Interviewer: What is the target, and where does the binder sit?

Designer: It is an IrrE N-terminal-like domain-containing protein from Clostridiaceae, possibly just one domain. A nanobody is modelled against several strands and an adjoining loop, where hydrophobic side chains mix with charged ones. Every structure and verdict here comes from a prediction model's assessment of the interface, with nothing measured.

Interviewer: The target sequence is MFIEEYIQRKVKRLIKKAGTSNPEGIIKTRLKSADFKYVPLCKNINGYYIYISGKKKIIRVNSELKGAEKQFVVLHETGHCILDHRGIILLDRSNSISKLKEEYDADLFAACSFKIYNNINKFNLNNICMPEYIRSLVNKFL

The starting nanobody, numbered straight along its chain, is QVQLQESGGGLVQAGGSLRLSCAASGSISLIIAMGWYRQAPGKQREFVAISDPFGDFIAGSVKGRFTISRDNAKNTVYLQMNSLEPEDTAVYYCNVLSVRRDYWGQGTQVTVSA

The predicted pose of the binder on its target:
């Protein structure tokens, strides 16, 4: 099974259980183990994720993020929680796909979730404003 | 390059106390979080404590006995370990998350004798 299919199954189950595809709604309903906050961070840092235990994680998202980037970053950090990634993971403001499997899988999780929330399909993909690295990742689920 | 200097480990009797410190120096970007992990022989490395600007977090197994504090002016994190037990015997590693990457210390041995 391709990683995209696995991620898609995880995302669809999560959204069904949460009753919403809204990124903040998912956090409020499904991520009770996460200490989530929007916080001021350096412009080149999107957020970070710290695994403490199966019942406790830290998520911080840069409070300066707006629009599509904000949604994607929130969903990326949600991906770390849902995929039970362990460790300390910094998400810098990179326009490149990560070489680390966990970061890549979190990006796929975010892209799949972002696609669903924004009702993106193969017919409207190029008409919706988003950073190109996000568009490239979303395309993997179309 | 960032260098981490750990100190304060050693041998102590059960019920005793130790204070670990870890100072970050060198080409330091903005430090986000500082913390401690430990690894006992034959076990996986486990979380002990971490401090970011928005809170301190302590592992349940040591809550009430261990506390974490930071001196941001010195880029130094401290782990106060009280009421030490033989089960606390481990190599303790400092971890520092900066805006570029995380850094790990070489570890300091803590040995708690009965």
């Amino acid at each position: 099974m391709f990683i995209e299919e696995y991620i898609q199954r995880k995302v669809k189950r999560l959204i069904k259980k949460a009753g919403t595809s809204n990124p903040e709604g998912i956090i409020k309903t499904r991520l009770k183990s996460a200490d989530f906050k929007y916080v001021p961070l350096c412009k080149n840092i999107n957020g970070y994720y710290i695994y403490i235990s199966g019942k406790k994680k830290i998520i911080r998202v840069n409070s300066e993020l707006k629009g599509a980037e904000k949604q994607f970053v929130v969903l990326h950090e949600t991906g770390h929680c849902i995929l039970d990634h362990r460790g300390i993971i910094l998400l810098d403001r990179s326009n490149s796909i990560s070489k680390l499997k966990e970061e890549y899988d979190a990006d796929l999780f975010a892209a799949c979730s972002f696609k669903i929330y924004n009702n993106i399909n193969k017919f409207n993909l190029n008409n919706i404003c988003m950073p190109e690295y996000i568009r490239s990742l979303v395309n993997k689920f179309l | 390059q960032v260098q981490l200097q750990e100190s304060g480990g050693g041998l102590v009797q059960a019920g005793g106390s130790l204070r670990l410190s870890c100072a970050a120096s060198g080409s330091i970007s903005l430090i986000i979080a500082m913390g401690w992990y430990r690894q006992a022989p034959g076990k996986q490395r486990e979380f002990v404590a971490i401090s970011d600007p928005f809170g301190d977090f302590i592992a349940g197994s040591v809550k009430g006995r261990f506390t974490i504090s930071r001196d941001n002016a010195k880029n130094t994190v401290y782990l106060q370990m009280n009421s030490l037990e033989p089960e606390d015997t481990a190599v303790y590693y400092c971890n520092v998350l900066s805006v570029r990457r995380d850094y790990w210390g070489q570890g300091t041995q803590v040995t708690v004798s009965a």

The first step combines D52E, S98Y, R100S and R101E. What do the old residues touch?

Designer: Binder D52, in CDR2, hydrogen-bonds to target Y48 and forms a salt bridge with target R60. In CDR3, S98 and R100 graze target L90, while R101 has no lasting contact. Predicted affinity hardly moves, so we keep the start. E52 preserves both polar interactions and reaches target I58, suggesting that a longer acid can do the same job.

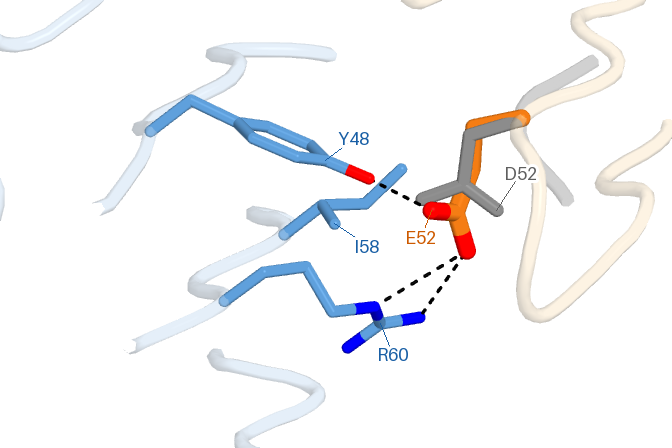
D52E beside target Y48, I58 and R60, with the old side chain gray, the new one orange and target residues blue. Throughout, dashed lines are the polar contacts of just the one model drawn; some don't hold up in repeat predictions, and the text doesn't count them.

Interviewer: What about D52F with S98N?

Designer: These replace that acid and the serine near target L90. Predicted affinity falls sharply, and the model cannot place the binder reliably. Phenylalanine cannot make either polar interaction, a likely cause, though S98N may contribute.

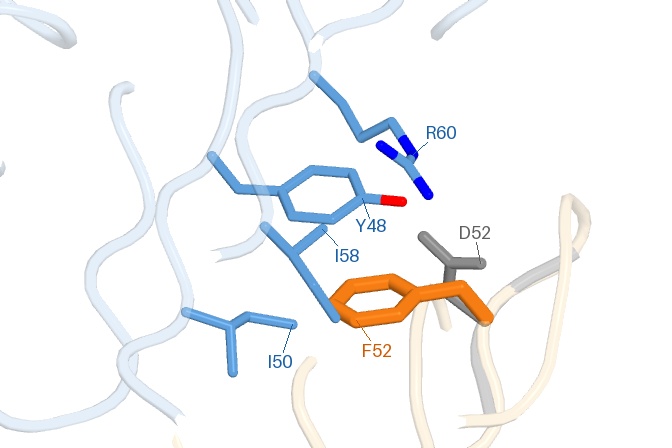
D52F laid onto the earlier pose, near target Y48, I50, I58 and R60.

Interviewer: And D56N alone?

Designer: This CDR2 aspartate has no stable target partner. The predicted effect is neutral, and the start stays. The asparagine finds no partner either, so this charge seems dispensable.

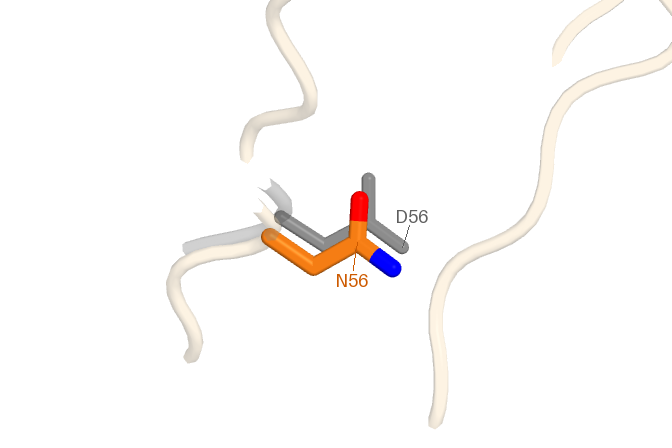
D56N, with no target residue close enough to draw.

Interviewer: Suppose the same swap goes at 52, as D52N.

Designer: That alters the partner of target Y48 and R60. It is far inferior by the score, with no dependable placement. Asparagine has nearly the same shape and can still hydrogen-bond, so the negative charge is probably what matters.

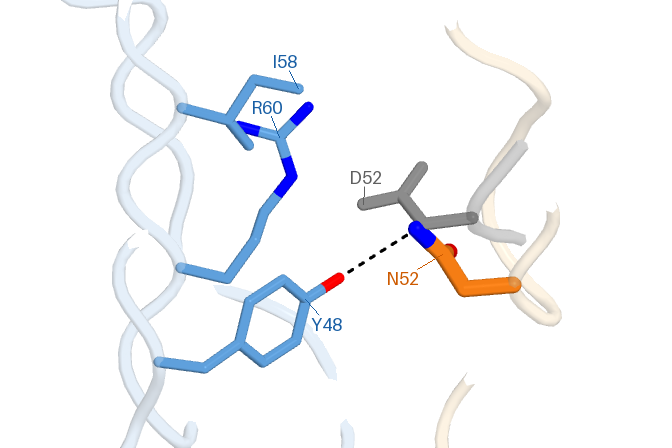
D52N near target Y48, I58 and R60.

Interviewer: What if D102N accompanies D52N?

Designer: Besides the salt-bridging aspartate, we change one in CDR3 that brushes target I88. The predicted effect is strongly negative, and the pose is again uncertain. D52N does that by itself, so we learn little about 102.

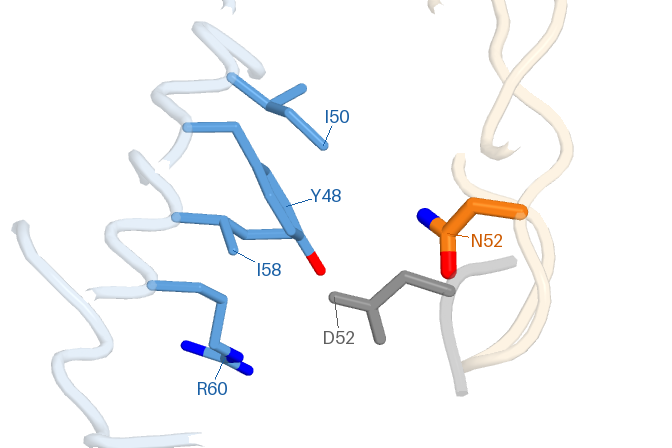
D52N among target Y48, I50, I58 and R60.

Interviewer: How do P53L and V99S fare?

Designer: Binder P53 skims target Y48, and V99 rests against I45 in the target's loop. They are level with the start by the score and are not kept. L53 makes no consistent contact, while S99 still meets I45 and adds a backbone hydrogen bond with target N44, to no evident advantage.

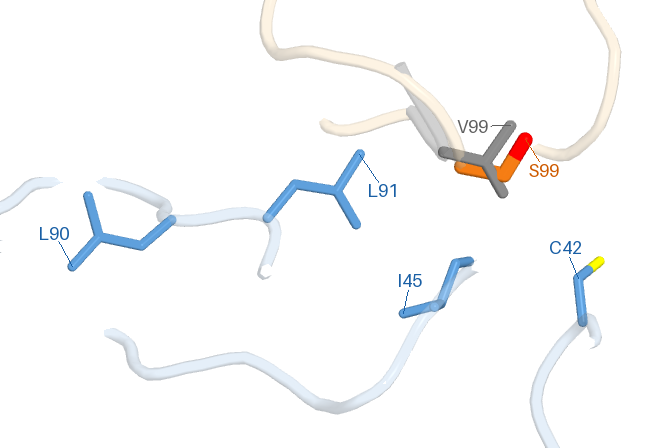
V99S near target C42, I45, L90 and L91.

Interviewer: What happens with F57Q?

Designer: This CDR2 ring lies against target D35, I52, K56 and I58. Predicted affinity falls, and the binding position becomes unclear. Glutamine is probably a poor substitute for a broad, nonpolar ring over the two isoleucines.

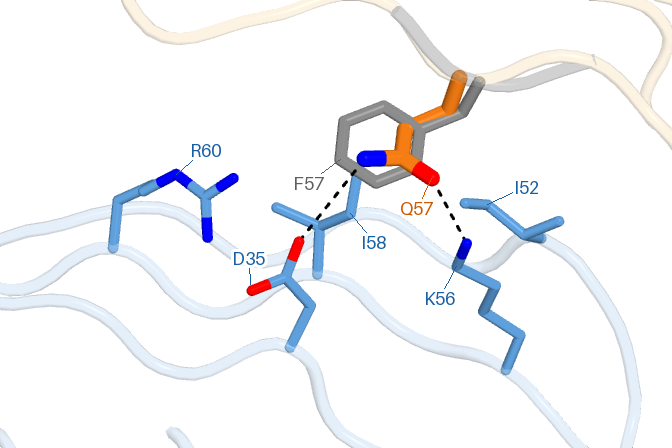
F57Q beside target D35, I52, K56, I58 and R60.

Interviewer: Next come L30S and L97D.

Designer: L30, in CDR1, lightly touches target C42, and L97, in CDR3, nestles against target Y48 and I88. The pair is inferior by the score. S30 loses its contact and D97 keeps only I88, although binder I32 and V99 gain target L90. A charge on a hydrophobic patch may be the cost, but the swaps aren't separated.

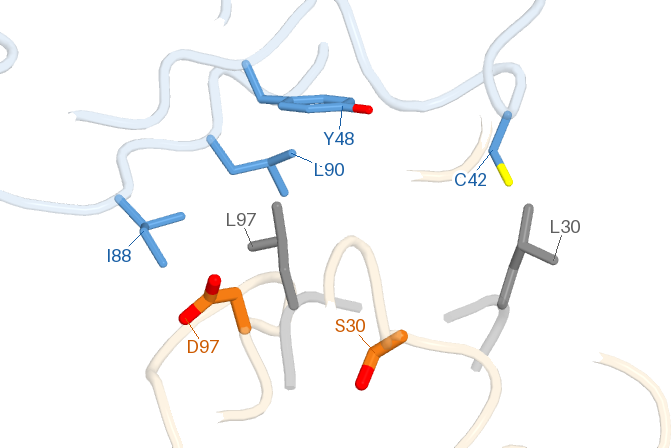
L97D and L30S with target C42, Y48, I88 and L90.

Interviewer: And D52Q with R100G?

Designer: They replace the acid facing target R60 and the arginine at the edge of target L90. Predicted affinity falls steeply, with no trustworthy pose. R100G isn't isolated, but the contrast between glutamine and the earlier glutamate again points to charge at 52.

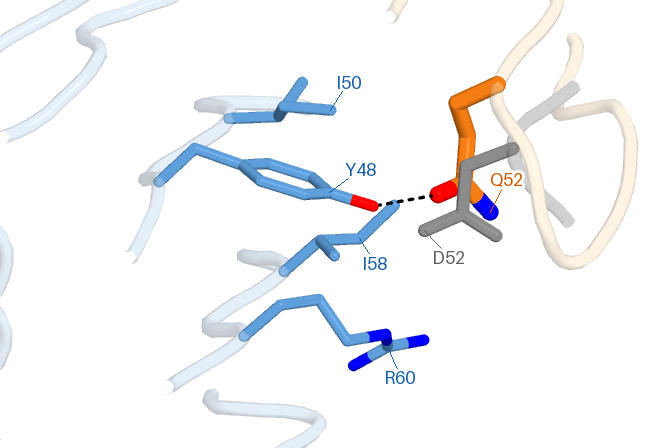
D52Q near target Y48, I50, I58 and R60.

Interviewer: What about I32F, P53L, S98D and V99S together?

Designer: I32, in CDR1, contacts target Y48. The other three lie by target Y48, L90 and I45 respectively. Predicted affinity rises greatly, and this becomes the best design so far. F32 spans target L41, I45, Y48 and L90, and binder D102 settles against I88. L53 has no firm contact, and D98 and S99 have only faint ones. Since P53L with V99S was neutral, the ring filling a hydrophobic hollow is a plausible reason, though S98D or the combination could matter.

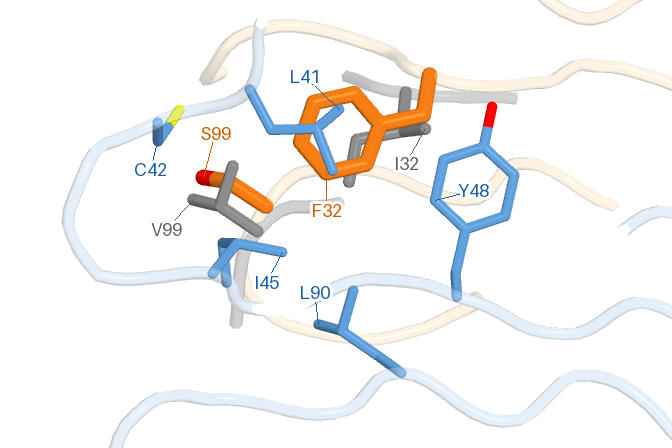
I32F and V99S with target L41, C42, I45, Y48 and L90.

Interviewer: From that design, what do F57Y and L97I do?

Designer: F57 still covers target D35, I52, K56 and I58, and L97 now meets Y48, I88 and L90. The predicted effect is heavily negative, so both are dropped. Y57 gains hydrogen bonds to target D35 and R60, I97 trades Y48 for target I50, and binder D102 loses I88. Altered packing may outweigh the new bonds, but either swap could be responsible.

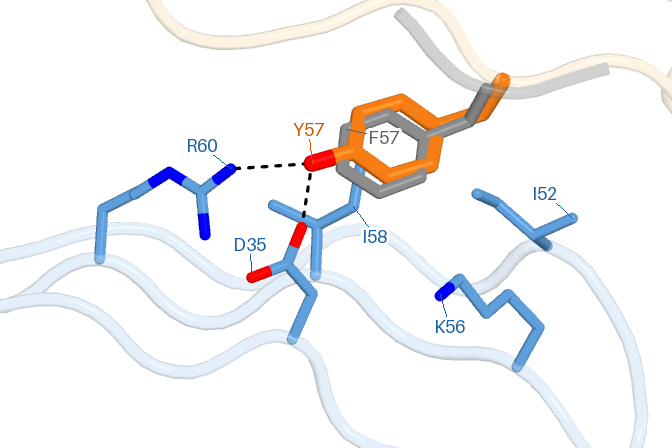
F57Y beside target D35, I52, K56, I58 and R60.

Interviewer: And D102G by itself?

Designer: D102 leans on target I88. The variant is much inferior by the score. Glycine loses that contact, and a new hydrogen bond from binder Y37 to the backbone of target Y51 doesn't compensate. The missing side chain, or a more flexible CDR3, could explain it.

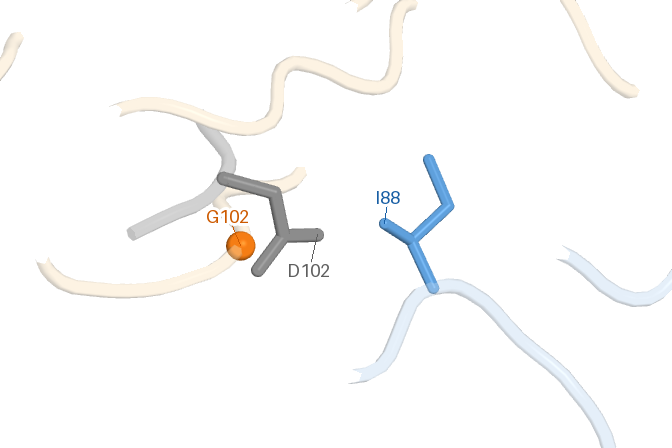
D102G near target I88.

Interviewer: What does F54A do?

Designer: This CDR2 ring currently touches target K37, V39 and R60. The predicted effect is positive, giving a new best design so far. Alanine keeps only R60, but binder L30 now sits against target C42, and D52 fits more snugly against Y48. Less bulk perhaps lets the neighbouring residues settle.

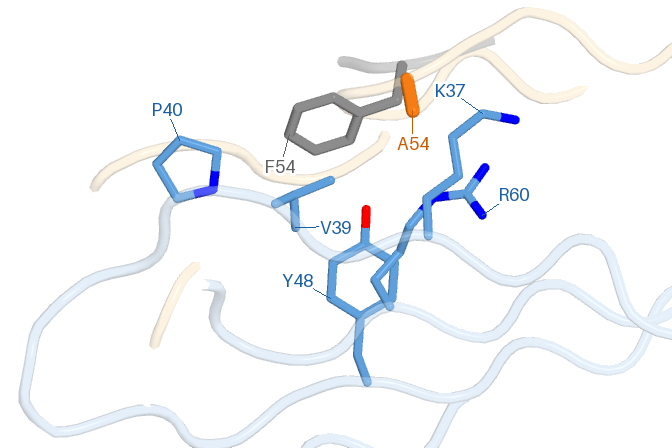
F54A with target K37, V39, P40, Y48 and R60.

Interviewer: Then L53M with D102L?

Designer: L53 only skims target V39, P40, L41 and Y48, while D102 contacts I88. The pair is superior by the score, and both carry forward. M53 lies firmly along V39, P40 and L41, L102 keeps I88, and binder A54 gains target K37. Flexible methionine may follow the loop well, and leucine is a natural partner for isoleucine, but the credit can't be divided.

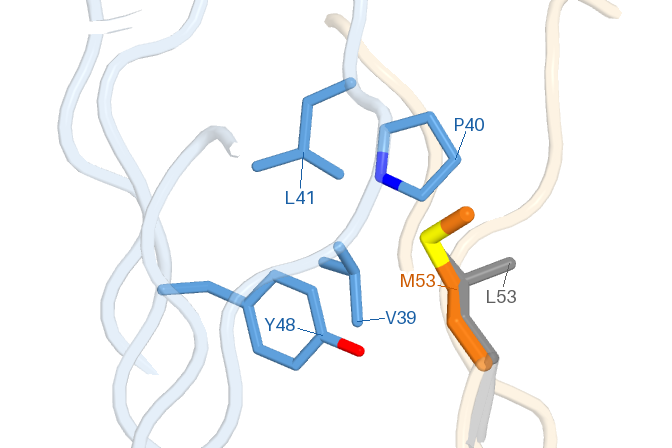
L53M beside target V39, P40, L41 and Y48.

Interviewer: How about F32E, I50V, D98E and R101K?

Designer: F32 spans its hydrophobic hollow, the binder's I50 meets the target's I50, and D98 and R101 graze target L90. Predicted affinity falls a long way, so none is kept. E32 retains only Y48, V50 merely brushes target I52 and I58, and E98 and K101 lose touch. Binder L97 also lets go of I88. Despite some new contacts elsewhere, lost hydrophobic packing is the likely cost.

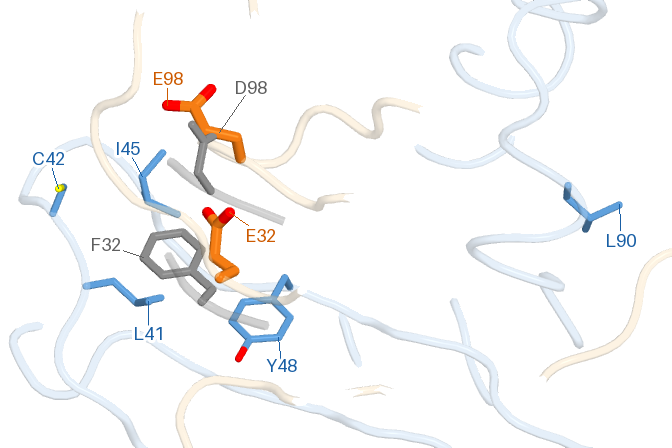
F32E and D98E near target L41, C42, I45, Y48 and L90.

Interviewer: And A54V?

Designer: A54 touches target K37 and R60. Predicted affinity is about unchanged, so alanine stays. Valine meets the same two residues, suggesting room for a little extra bulk but no reward for it.

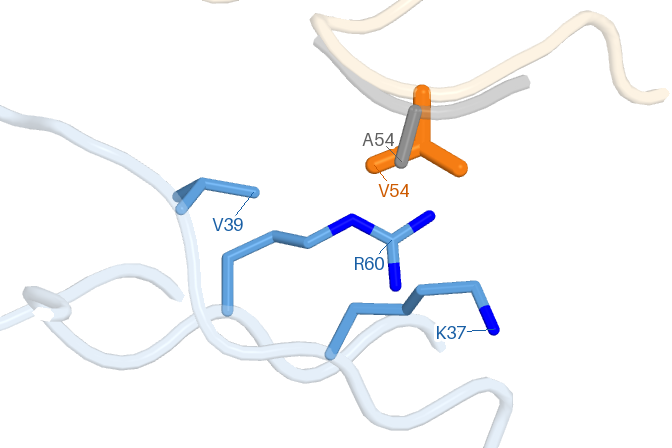
A54V near target K37, V39 and R60.

Interviewer: What about L30D, M53L, D56N and R101G?

Designer: L30 rests on target C42, M53 on V39, P40 and L41, D56 has no partner, and R101 grazes L90. The predicted effect is negligible, and the best design so far stands. D30 loosens from C42 and L53 keeps only V39, while N56 and G101 change little. Binder L97 and S99 gain target L90 and I45, which may offset the losses. Methionine at 53 seems not to be essential.

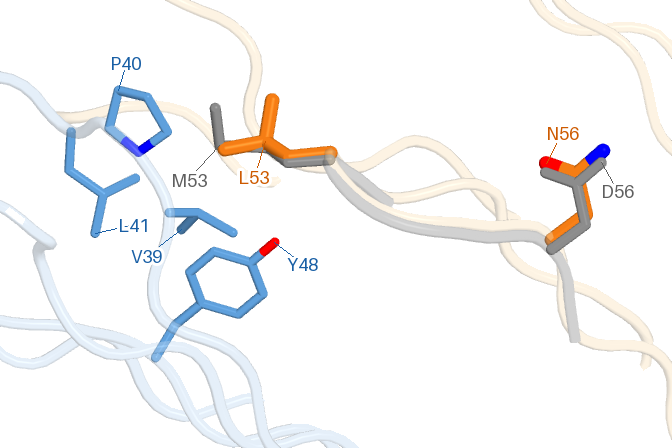
M53L and D56N, with target V39, P40, L41 and Y48.

Interviewer: Which design comes out on top?

Designer: The one carrying I32F, P53M, F54A, S98D, V99S and D102L. It is far superior to the start by the score, with a confidently predicted interface. Its sequence is QVQLQESGGGLVQAGGSLRLSCAASGSISLIFAMGWYRQAPGKQREFVAISDMAGDFIAGSVKGRFTISRDNAKNTVYLQMNSLEPEDTAVYYCNVLDSRRLYWGQGTQVTVSA

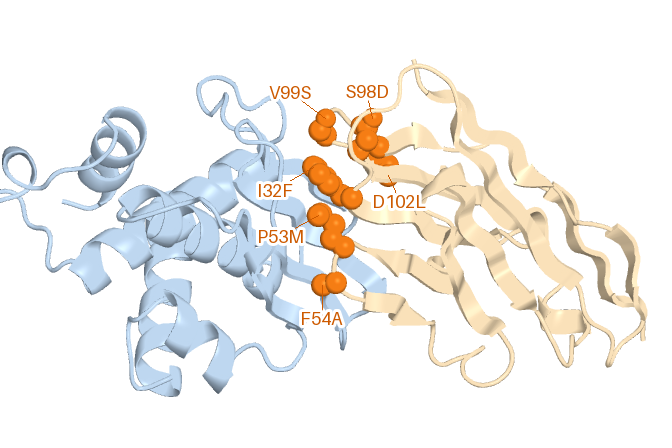
The final complex, with the target pale blue, the binder pale orange and side chains that differ from the start as orange spheres.

Interviewer: So what does this target want from a binder?

Designer: The predictions favor an acid at binder position 52, facing target Y48 and R60, surrounded by hydrophobic packing. That means phenylalanine at 32 against L41, I45, Y48 and L90, phenylalanine at 57 over I52 and I58, and leucine at 97 against Y48 and I88. Position 102 needs a side chain that reaches I88, such as leucine, and 54 does best small. Binder Y37, F47 and I50 also line the interface, while 30, 53 and 56 appear more forgiving.

The predictions argue against a neutral residue at 52, glutamine at 57 and glycine at 102. Acids at 32 or 97 also look unfavorable, though those appear only alongside other swaps.